Interviewer: The starting design is a minibinder of 85 residues: PSPRMMRQMERVIRKQEREARRRGFDEDNIAYIVNFGRRIAARPEQAQATKEDVERIGKILRQEPGMFPLIKKMLKGMIEVVRAN

Its target is ribosome-binding factor A from Malacoplasma penetrans: MKHMSNVKIERYESIIKDLISHAITTLVYDDLIKQATVHYVTLSKDKSIAKVYISCYDKTIIDKILKKINGASGFFRTILAKNLNLRKAPAIVFLNDESIDKIDEINSLLEQIKGK

Predicted structure:
């Protein structure tokens, strides 16, 4: 039973990721927000909150991007409301995906194991 | 890799597994990292994170950031084993 509930949550997380990524690419005009890449979405069990993990190429501006994109969270929530089969769209919180830099470090260590 | 090299790799992996358990990290996350380490140890010349590894390890790092130093120590230990053999 929990297994089936988790599958539905994961499906919504995938849909939310795609909707937000598409909106950034095609619907947003802000130069800071357009630099965000969506990597991962978590949806709370009650579906009230979606945490959207982002990165950008220029790490010196990630805090500025986060401030701007979180200020626009209502725009993204409206997109979710129109496209998700839920009575109430989740609130959206954008977060820095710190795992991206950590994965880069892991990949660097794997290359050293390989011995190029 | 030689049986000696595999024993050295297993010691590196087990050390970090024990530390992760001592710190109370999630057992499913620990098991994934141990299996990942063993896959690398079996073919060090092809050491690589697959797309699935990147996604799952990324999830681990978001859930339990404290596992990152342990993953690094495991991989650094494997580098030392490769260099000694």
């Amino acid at each position: 039973m929990k297994h089936m509930s988790n599958v539905k949550i994961e499906r919504y997380e995938s849909i939310i990721k795609d909707l937000i990524s598409h909106a950034i690419t095609t619907l947003v005009y802000d130069d800071l927000i357009k630099q965000a890449t969506v990597h991962y979405v978590t949806l709370s069990k009650d579906k009230s909150i979606a945490k959207v993990y982002i990165s950008c190429y220029d790490k010196t501006i990630i805090d500025k991007i986060l401030k701007k994109i979180n200020g626009a969270s209502g725009f993204f929530r409206t997109i979710l409301a129109k496209n998700l089969n839920l009575r109430k769209a989740p609130a959206i919180v954008f977060l820095n995906d710190e795992s991206i830099d950590k994965i880069d470090e892991i990949n660097s260590l794997l290359e050293q194991i390989k011995g190029k | 890799p030689s049986p000696r090299m595999m024993r050295q790799m297993e010691r590196v992996i087990r050390k970090q597994e024990r530390e992760a358990r001592r710190r109370g990290f999630d057992e499913d996350n620990i098991a994934y990292i141990v299996n990942f380490g063993r896959r690398i140890a079996a073919r060090p010349e092809q050491a690589q994170a697959t797309k699935e590894d990147v996604e799952r390890i990324g999830k681990i790092l978001r859930q339990e950031p404290g596992m990152f130093p342990l993953i690094k120590k495991m991989l650094k230990g494997m580098i030392e084993v490769v260099r000694a053999n």

How do they fit together?

Designer: All structures and binding effects here are computed, not measured. The binder cradles a target helix. Its Val54 and Ile57 meet the target's Ile103, while its fourth helix lines the target's Ile106, Leu109, Leu110 and Ile113. Binder Arg62 reaches the neighbouring strands. From here on, swaps are in the binder, and the residues they contact are the target's.

Interviewer: The first trial is G58K, at a glycine that grazes Ser99 and Ile103. Is weaker binding predicted than at the start?

Designer: No, better binding is predicted. Lysine rests against both residues, probably filling space that glycine leaves empty. This becomes the running best.

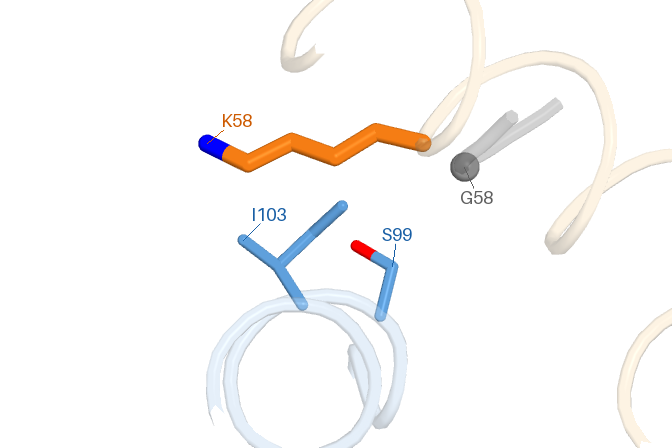
G58K beside Ser99 and Ile103, with the old residue gray, the new orange and the target's blue. Here and below, any dashes link polar atoms that lie close in one sampled model; the description keeps to bonds found in a majority of the models.

Interviewer: Binder Met78 lies against Ile113, and binder Arg83 brushes Gln112. True or false: M78W with R83Y would cost some predicted binding.

Designer: False; predicted binding is retained. Tryptophan keeps Ile113 and tyrosine reaches the terminal Lys116, apparently adding little. The running best stands.

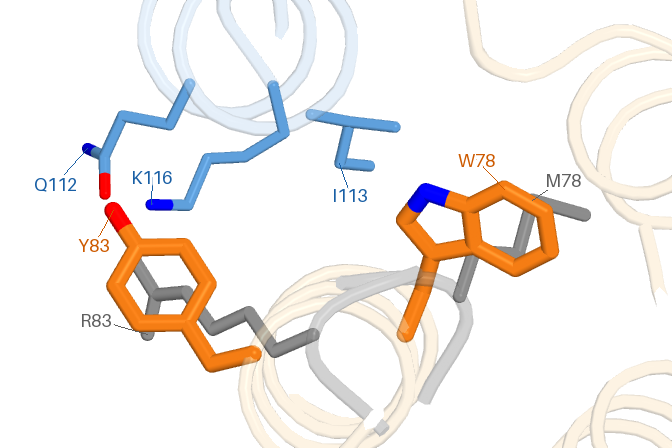
M78W and R83Y with target Gln112, Ile113 and Lys116.

Interviewer: P44L replaces a loop proline that skims Ile113 and Lys114. Is modelled binding up, down or flat?

Designer: Far down in the prediction, with no reliable placement on the target. Proline's rigidity may shape the loop, and it stays.

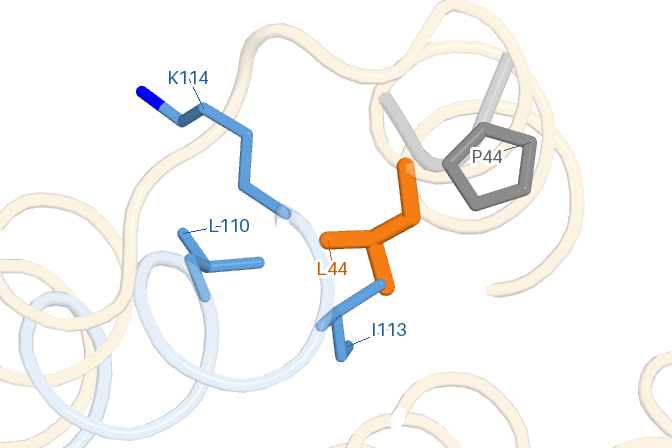
P44L overlaid on the earlier pose, near target Leu110, Ile113 and Lys114.

Interviewer: Take E45D, A47R and L75M. The glutamate grazes Lys114, the alanine meets Leu110 and Ile113, and the leucine covers those two plus Ile106 and Leu109. Is weaker binding expected?

Designer: Yes, weaker binding is expected, so none is kept. Methionine preserves leucine's contacts, but aspartate has no stable partner and arginine only brushes Lys114. Losing alanine's snug fit may contribute.

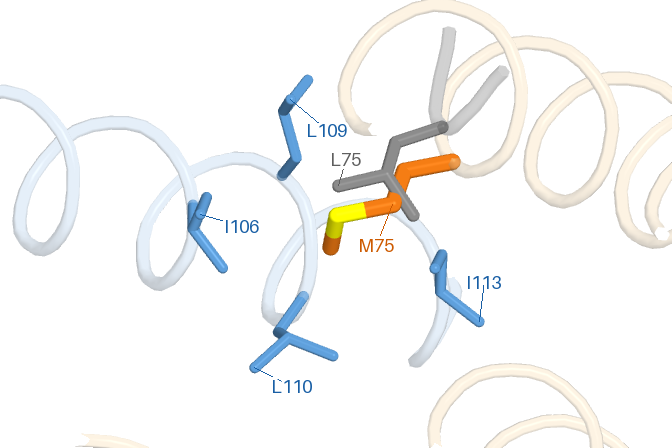
L75M against target Ile106, Leu109, Leu110 and Ile113.

Interviewer: E45Q, L61K and I79V change that glutamate, a leucine against Lys102, and an isoleucine against Leu109, Gln112 and Ile113. True or false: computed binding suffers.

Designer: True, predicted binding falls, and the swaps are dropped. Glutamine still skims Lys114, valine loses Leu109, and lysine puts positive charge by Lys102. Either of the last two could matter.

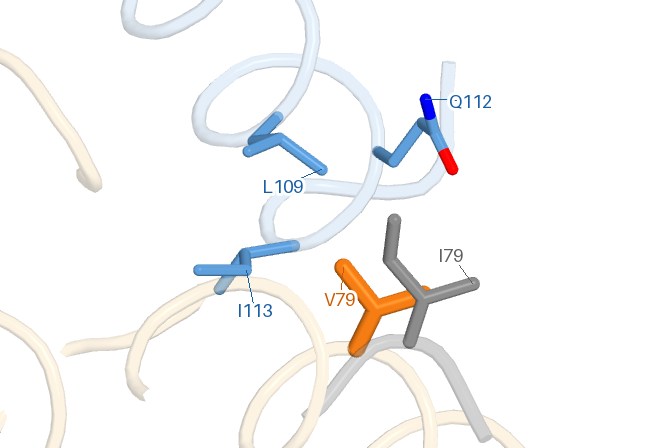
I79V with target Leu109, Gln112 and Ile113.

Interviewer: Q46S, L75A and I79T replace a glutamine grazing Lys114 and the leucine and isoleucine over Leu109 and Ile113. Up, down or flat?

Designer: Flat, as computed, so the running best stands. Alanine keeps only Leu109, but threonine hydrogen-bonds to Ile113's backbone, and binder Ala47's backbone to Lys114. These bonds may offset the lost packing.

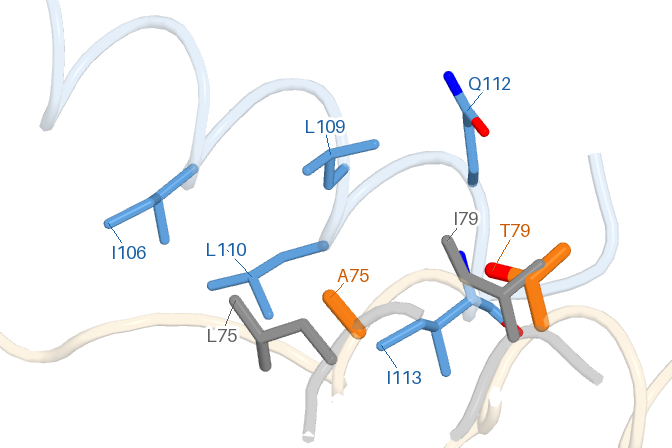
I79T and L75A along target Ile106, Leu109, Leu110, Gln112 and Ile113.

Interviewer: Binder Phe36 touches Leu110, and binder Leu61 touches Lys102. Is the variant with F36D and L61I predicted to bind less well?

Designer: No, comparable binding is expected, and neither is adopted. Aspartate lets go of Leu110 while isoleucine adds Ser99, so the phenylalanine's contact seems either minor or compensated.

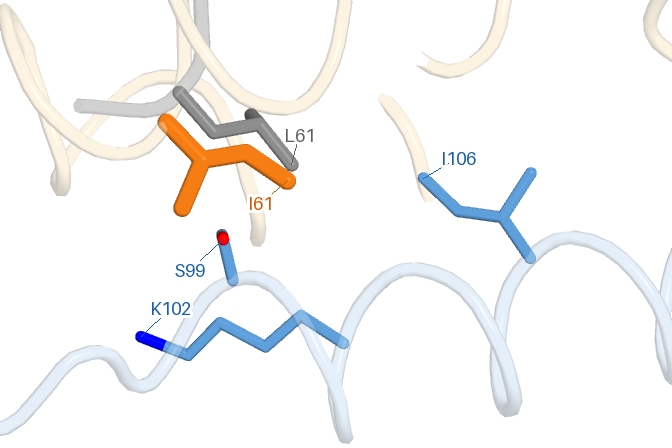
L61I near target Ser99, Lys102 and Ile106.

Interviewer: Binder Arg62 touches Tyr40, pairs with Asp97 and hydrogen-bonds to Ser99; binder Gln63 has no regular partner. True or false: R62Y with Q63R costs modelled binding.

Designer: False; it gains predicted binding, and both join the running best. Tyrosine nestles against Tyr40 and Tyr53 and hydrogen-bonds to Asp97 and Ser99. The new arginine forms salt bridges with Glu10 and Glu13 and a hydrogen bond with Tyr40. Both plausibly suit this aromatic, acidic patch.

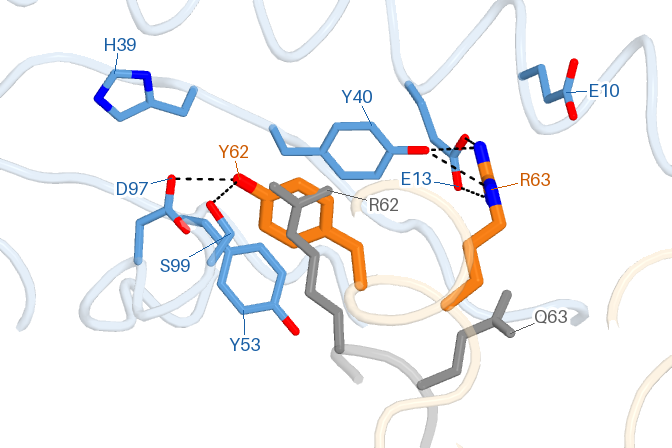
R62Y and Q63R among target Glu10, Glu13, Tyr40, Tyr53, Asp97 and Ser99.

Interviewer: Consider A49M, K58W and I79G. The alanine skims Asn107 and Leu110, the lysine meets Ser99 and Ile103, and the isoleucine covers Leu109, Gln112 and Ile113. Up, down or flat?

Designer: Sharply down in the model, so none carries forward. Methionine reaches Ile106 and Leu110, but glycine gives up nearly everything, and tryptophan holds Ser99 without Ile103. Binder Val54 and Ile57 also leave Ile103. Uncovering hydrophobic surface probably hurts.

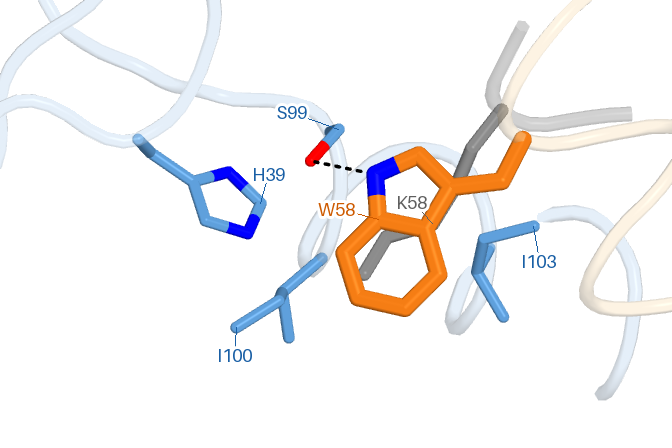
K58W near target Ser99, Ile100 and Ile103.

Interviewer: R63Y, F68W and K76R replace the arginine at Glu10, Glu13 and Tyr40, a phenylalanine on Lys102, Glu105 and Ile106, and a lysine on Leu109. Would weaker binding be expected?

Designer: Yes, much weaker binding is predicted, and they are discarded. Tryptophan keeps phenylalanine's partners and the new arginine pairs with Glu105, but tyrosine finds no lasting contact. The salt bridges lost at binder position 63 may be part of the cost.

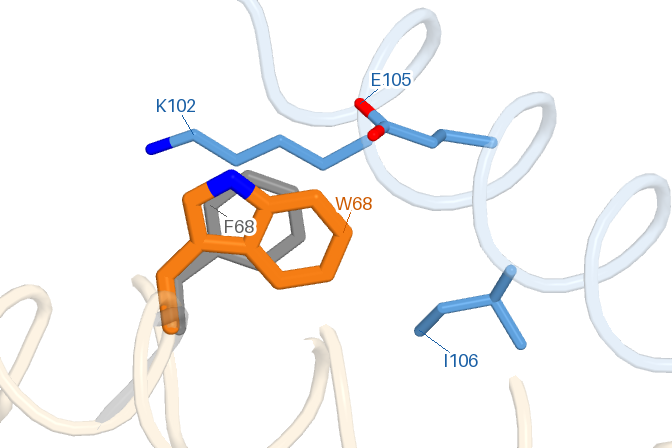
F68W by target Lys102, Glu105 and Ile106, with the old binder overlaid on the new pose.

Interviewer: A49M, L61W and F68D change the alanine near Asn107 and Leu110, the leucine on Lys102, and that same phenylalanine. True or false: predicted binding is lost.

Designer: False; modelled binding improves, and all three enter the running best. Methionine lies across Ile103, Ile106, Asn107 and Leu110. Tryptophan spans Tyr53, Asp97, Glu98, Ser99 and Lys102. Aspartate pairs with Lys102, though close to the like-charged Glu105. Broader packing probably helps, but no swap can be credited alone.

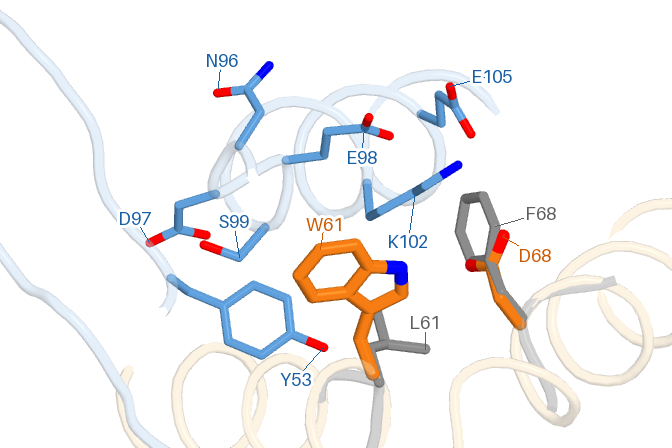
L61W and F68D with target Tyr53, Asp97, Glu98, Ser99, Lys102 and Glu105.

Interviewer: E55K changes a glutamate without a stable partner, while W61L and Y62R remove both rings at Tyr53 and Asp97. Up, down or flat?

Designer: Far down, by prediction, so the running best holds. Lysine finds no partner, leucine touches only Lys102, and arginine just brushes Ser99. That suggests the rings anchor this patch.

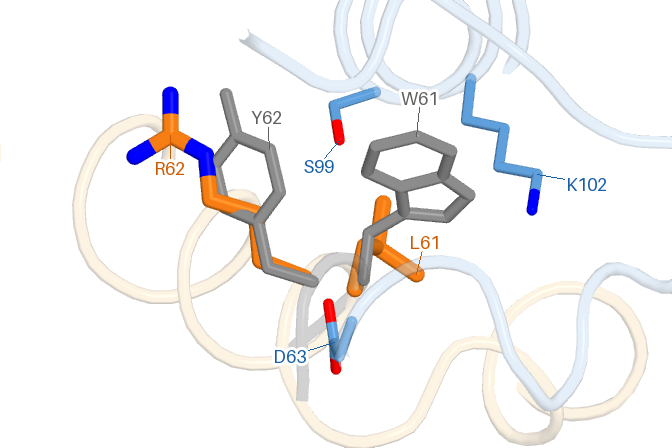
Y62R and W61L near target Ser99 and Lys102, with the old binder overlaid on the new pose.

Interviewer: I57S and K58A shorten side chains on Ile103, and D68N neutralizes the aspartate paired with Lys102. Is weaker binding predicted?

Designer: Yes, far weaker binding is expected, and the set is rejected. No dependable pose emerges, so contacts cannot tell us which loss matters.

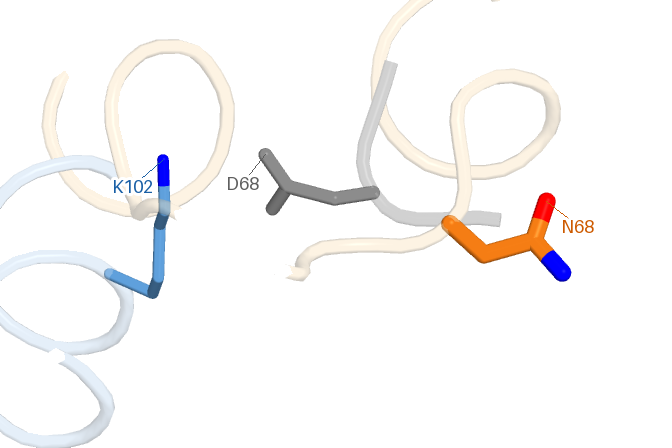
D68N overlaid on the earlier pose, beside target Lys102.

Interviewer: Y62H and R63E replace the tyrosine bonded to Asp97 and Ser99 and the arginine at Glu13 and Tyr40. True or false: they are expected to cost binding.

Designer: True, the predicted loss is large, and neither stays. Histidine keeps most of tyrosine's contacts but misses Ser99. Glutamate hardly reaches Tyr40 and is probably repelled by the acidic patch.

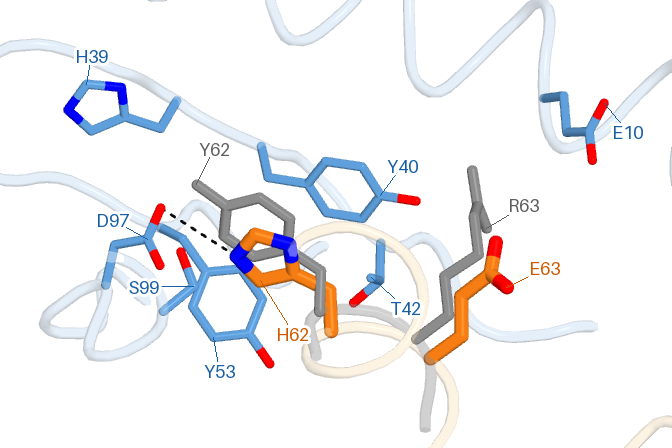
Y62H and R63E among target Glu10, Tyr40, Tyr53, Asp97 and Ser99.

Interviewer: K59W and W61K replace a lysine skimming Glu10 and Tyr40 and the tryptophan stretching from Tyr53 to Lys102. Up, down or flat?

Designer: Steeply down, as computed, so both are dropped. The new tryptophan settles on nothing, and the new lysine only hydrogen-bonds to Lys102's backbone. Losing the broad ring contact is a likely cause.

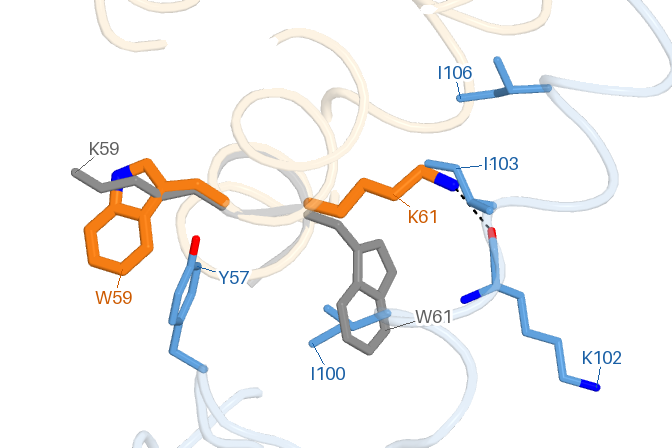
W61K and K59W near target Lys102, Ile103 and Ile106, with the old binder overlaid on the new pose.

Interviewer: P44I and I79V change the proline by Ile113 and Lys114 and the isoleucine over Leu109, Gln112 and Ile113. Would weaker binding be expected?

Designer: Yes, a large drop is predicted, without a trustworthy pose, and neither is kept. The resemblance to P44L points to the proline, though valine may contribute.

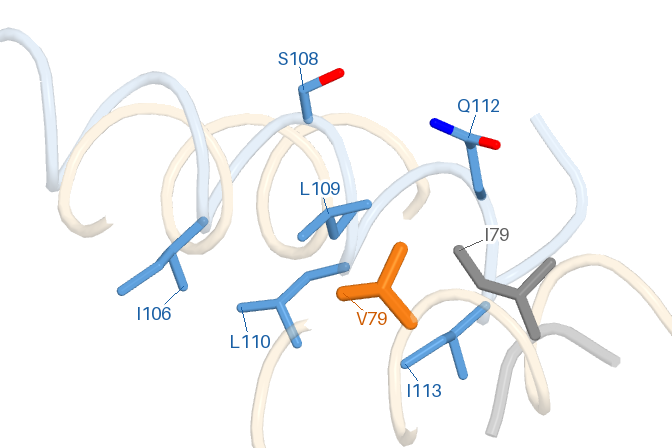
I79V overlaid on the earlier pose, by target Leu109, Gln112 and Ile113.

Interviewer: Y62R and K76Q replace the tyrosine at Tyr40, Tyr53, Asp97 and Ser99 and the lysine on Leu109. True or false: modelled binding suffers.

Designer: True, predicted binding falls heavily. Glutamine keeps Leu109, whereas arginine retains only Tyr40, which makes the missing tyrosine the likelier cause. The running best is unchanged.

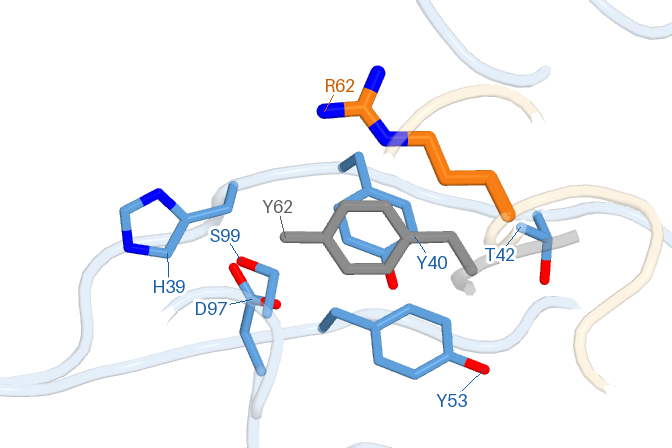
Y62R with target Tyr40, Tyr53, Asp97 and Ser99.

Interviewer: Which design is best overall?

Designer: The one carrying A49M, G58K, L61W, R62Y, Q63R and F68D. Its modelled interface is confident, and it is predicted to bind far better than the start: PSPRMMRQMERVIRKQEREARRRGFDEDNIAYIVNFGRRIAARPEQAQMTKEDVERIKKIWYREPGMDPLIKKMLKGMIEVVRAN

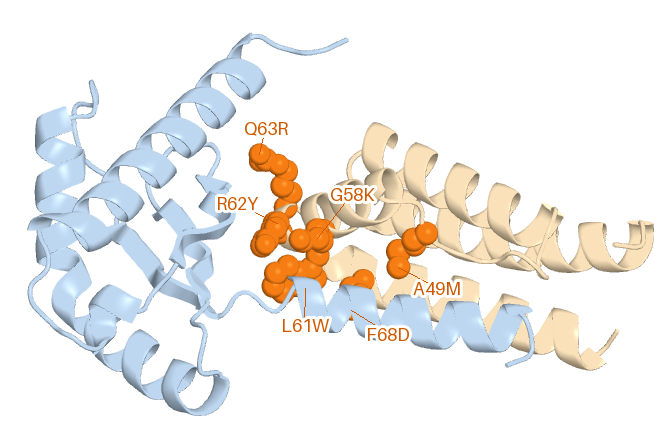
The final complex, with the target pale blue, the binder pale orange and the changed side chains as orange spheres.

Interviewer: What does this target want from a binder?

Designer: The predictions favor nonpolar cover along the target helix from Ile103 to Ile113, supplied by binder Met49, Val54, Ile57, Leu75, Ile79 and the long stem of Lys58. They favor aromatic rings, binder Trp61 and Tyr62, against target Tyr53 and the Asp97 loop, with tyrosine adding hydrogen bonds. They also favor complementary charges: binder Arg63 by target Glu13, and binder Asp68 by target Lys102. Most of these swaps arrive in groups, so their separate worth is uncertain.

The predictions argue against replacing binder Pro44, trading either ring for a flexible chain, putting an acid at binder position 63, or uncovering target Ile103. Extra bulk near the target's tail brings no predicted gain.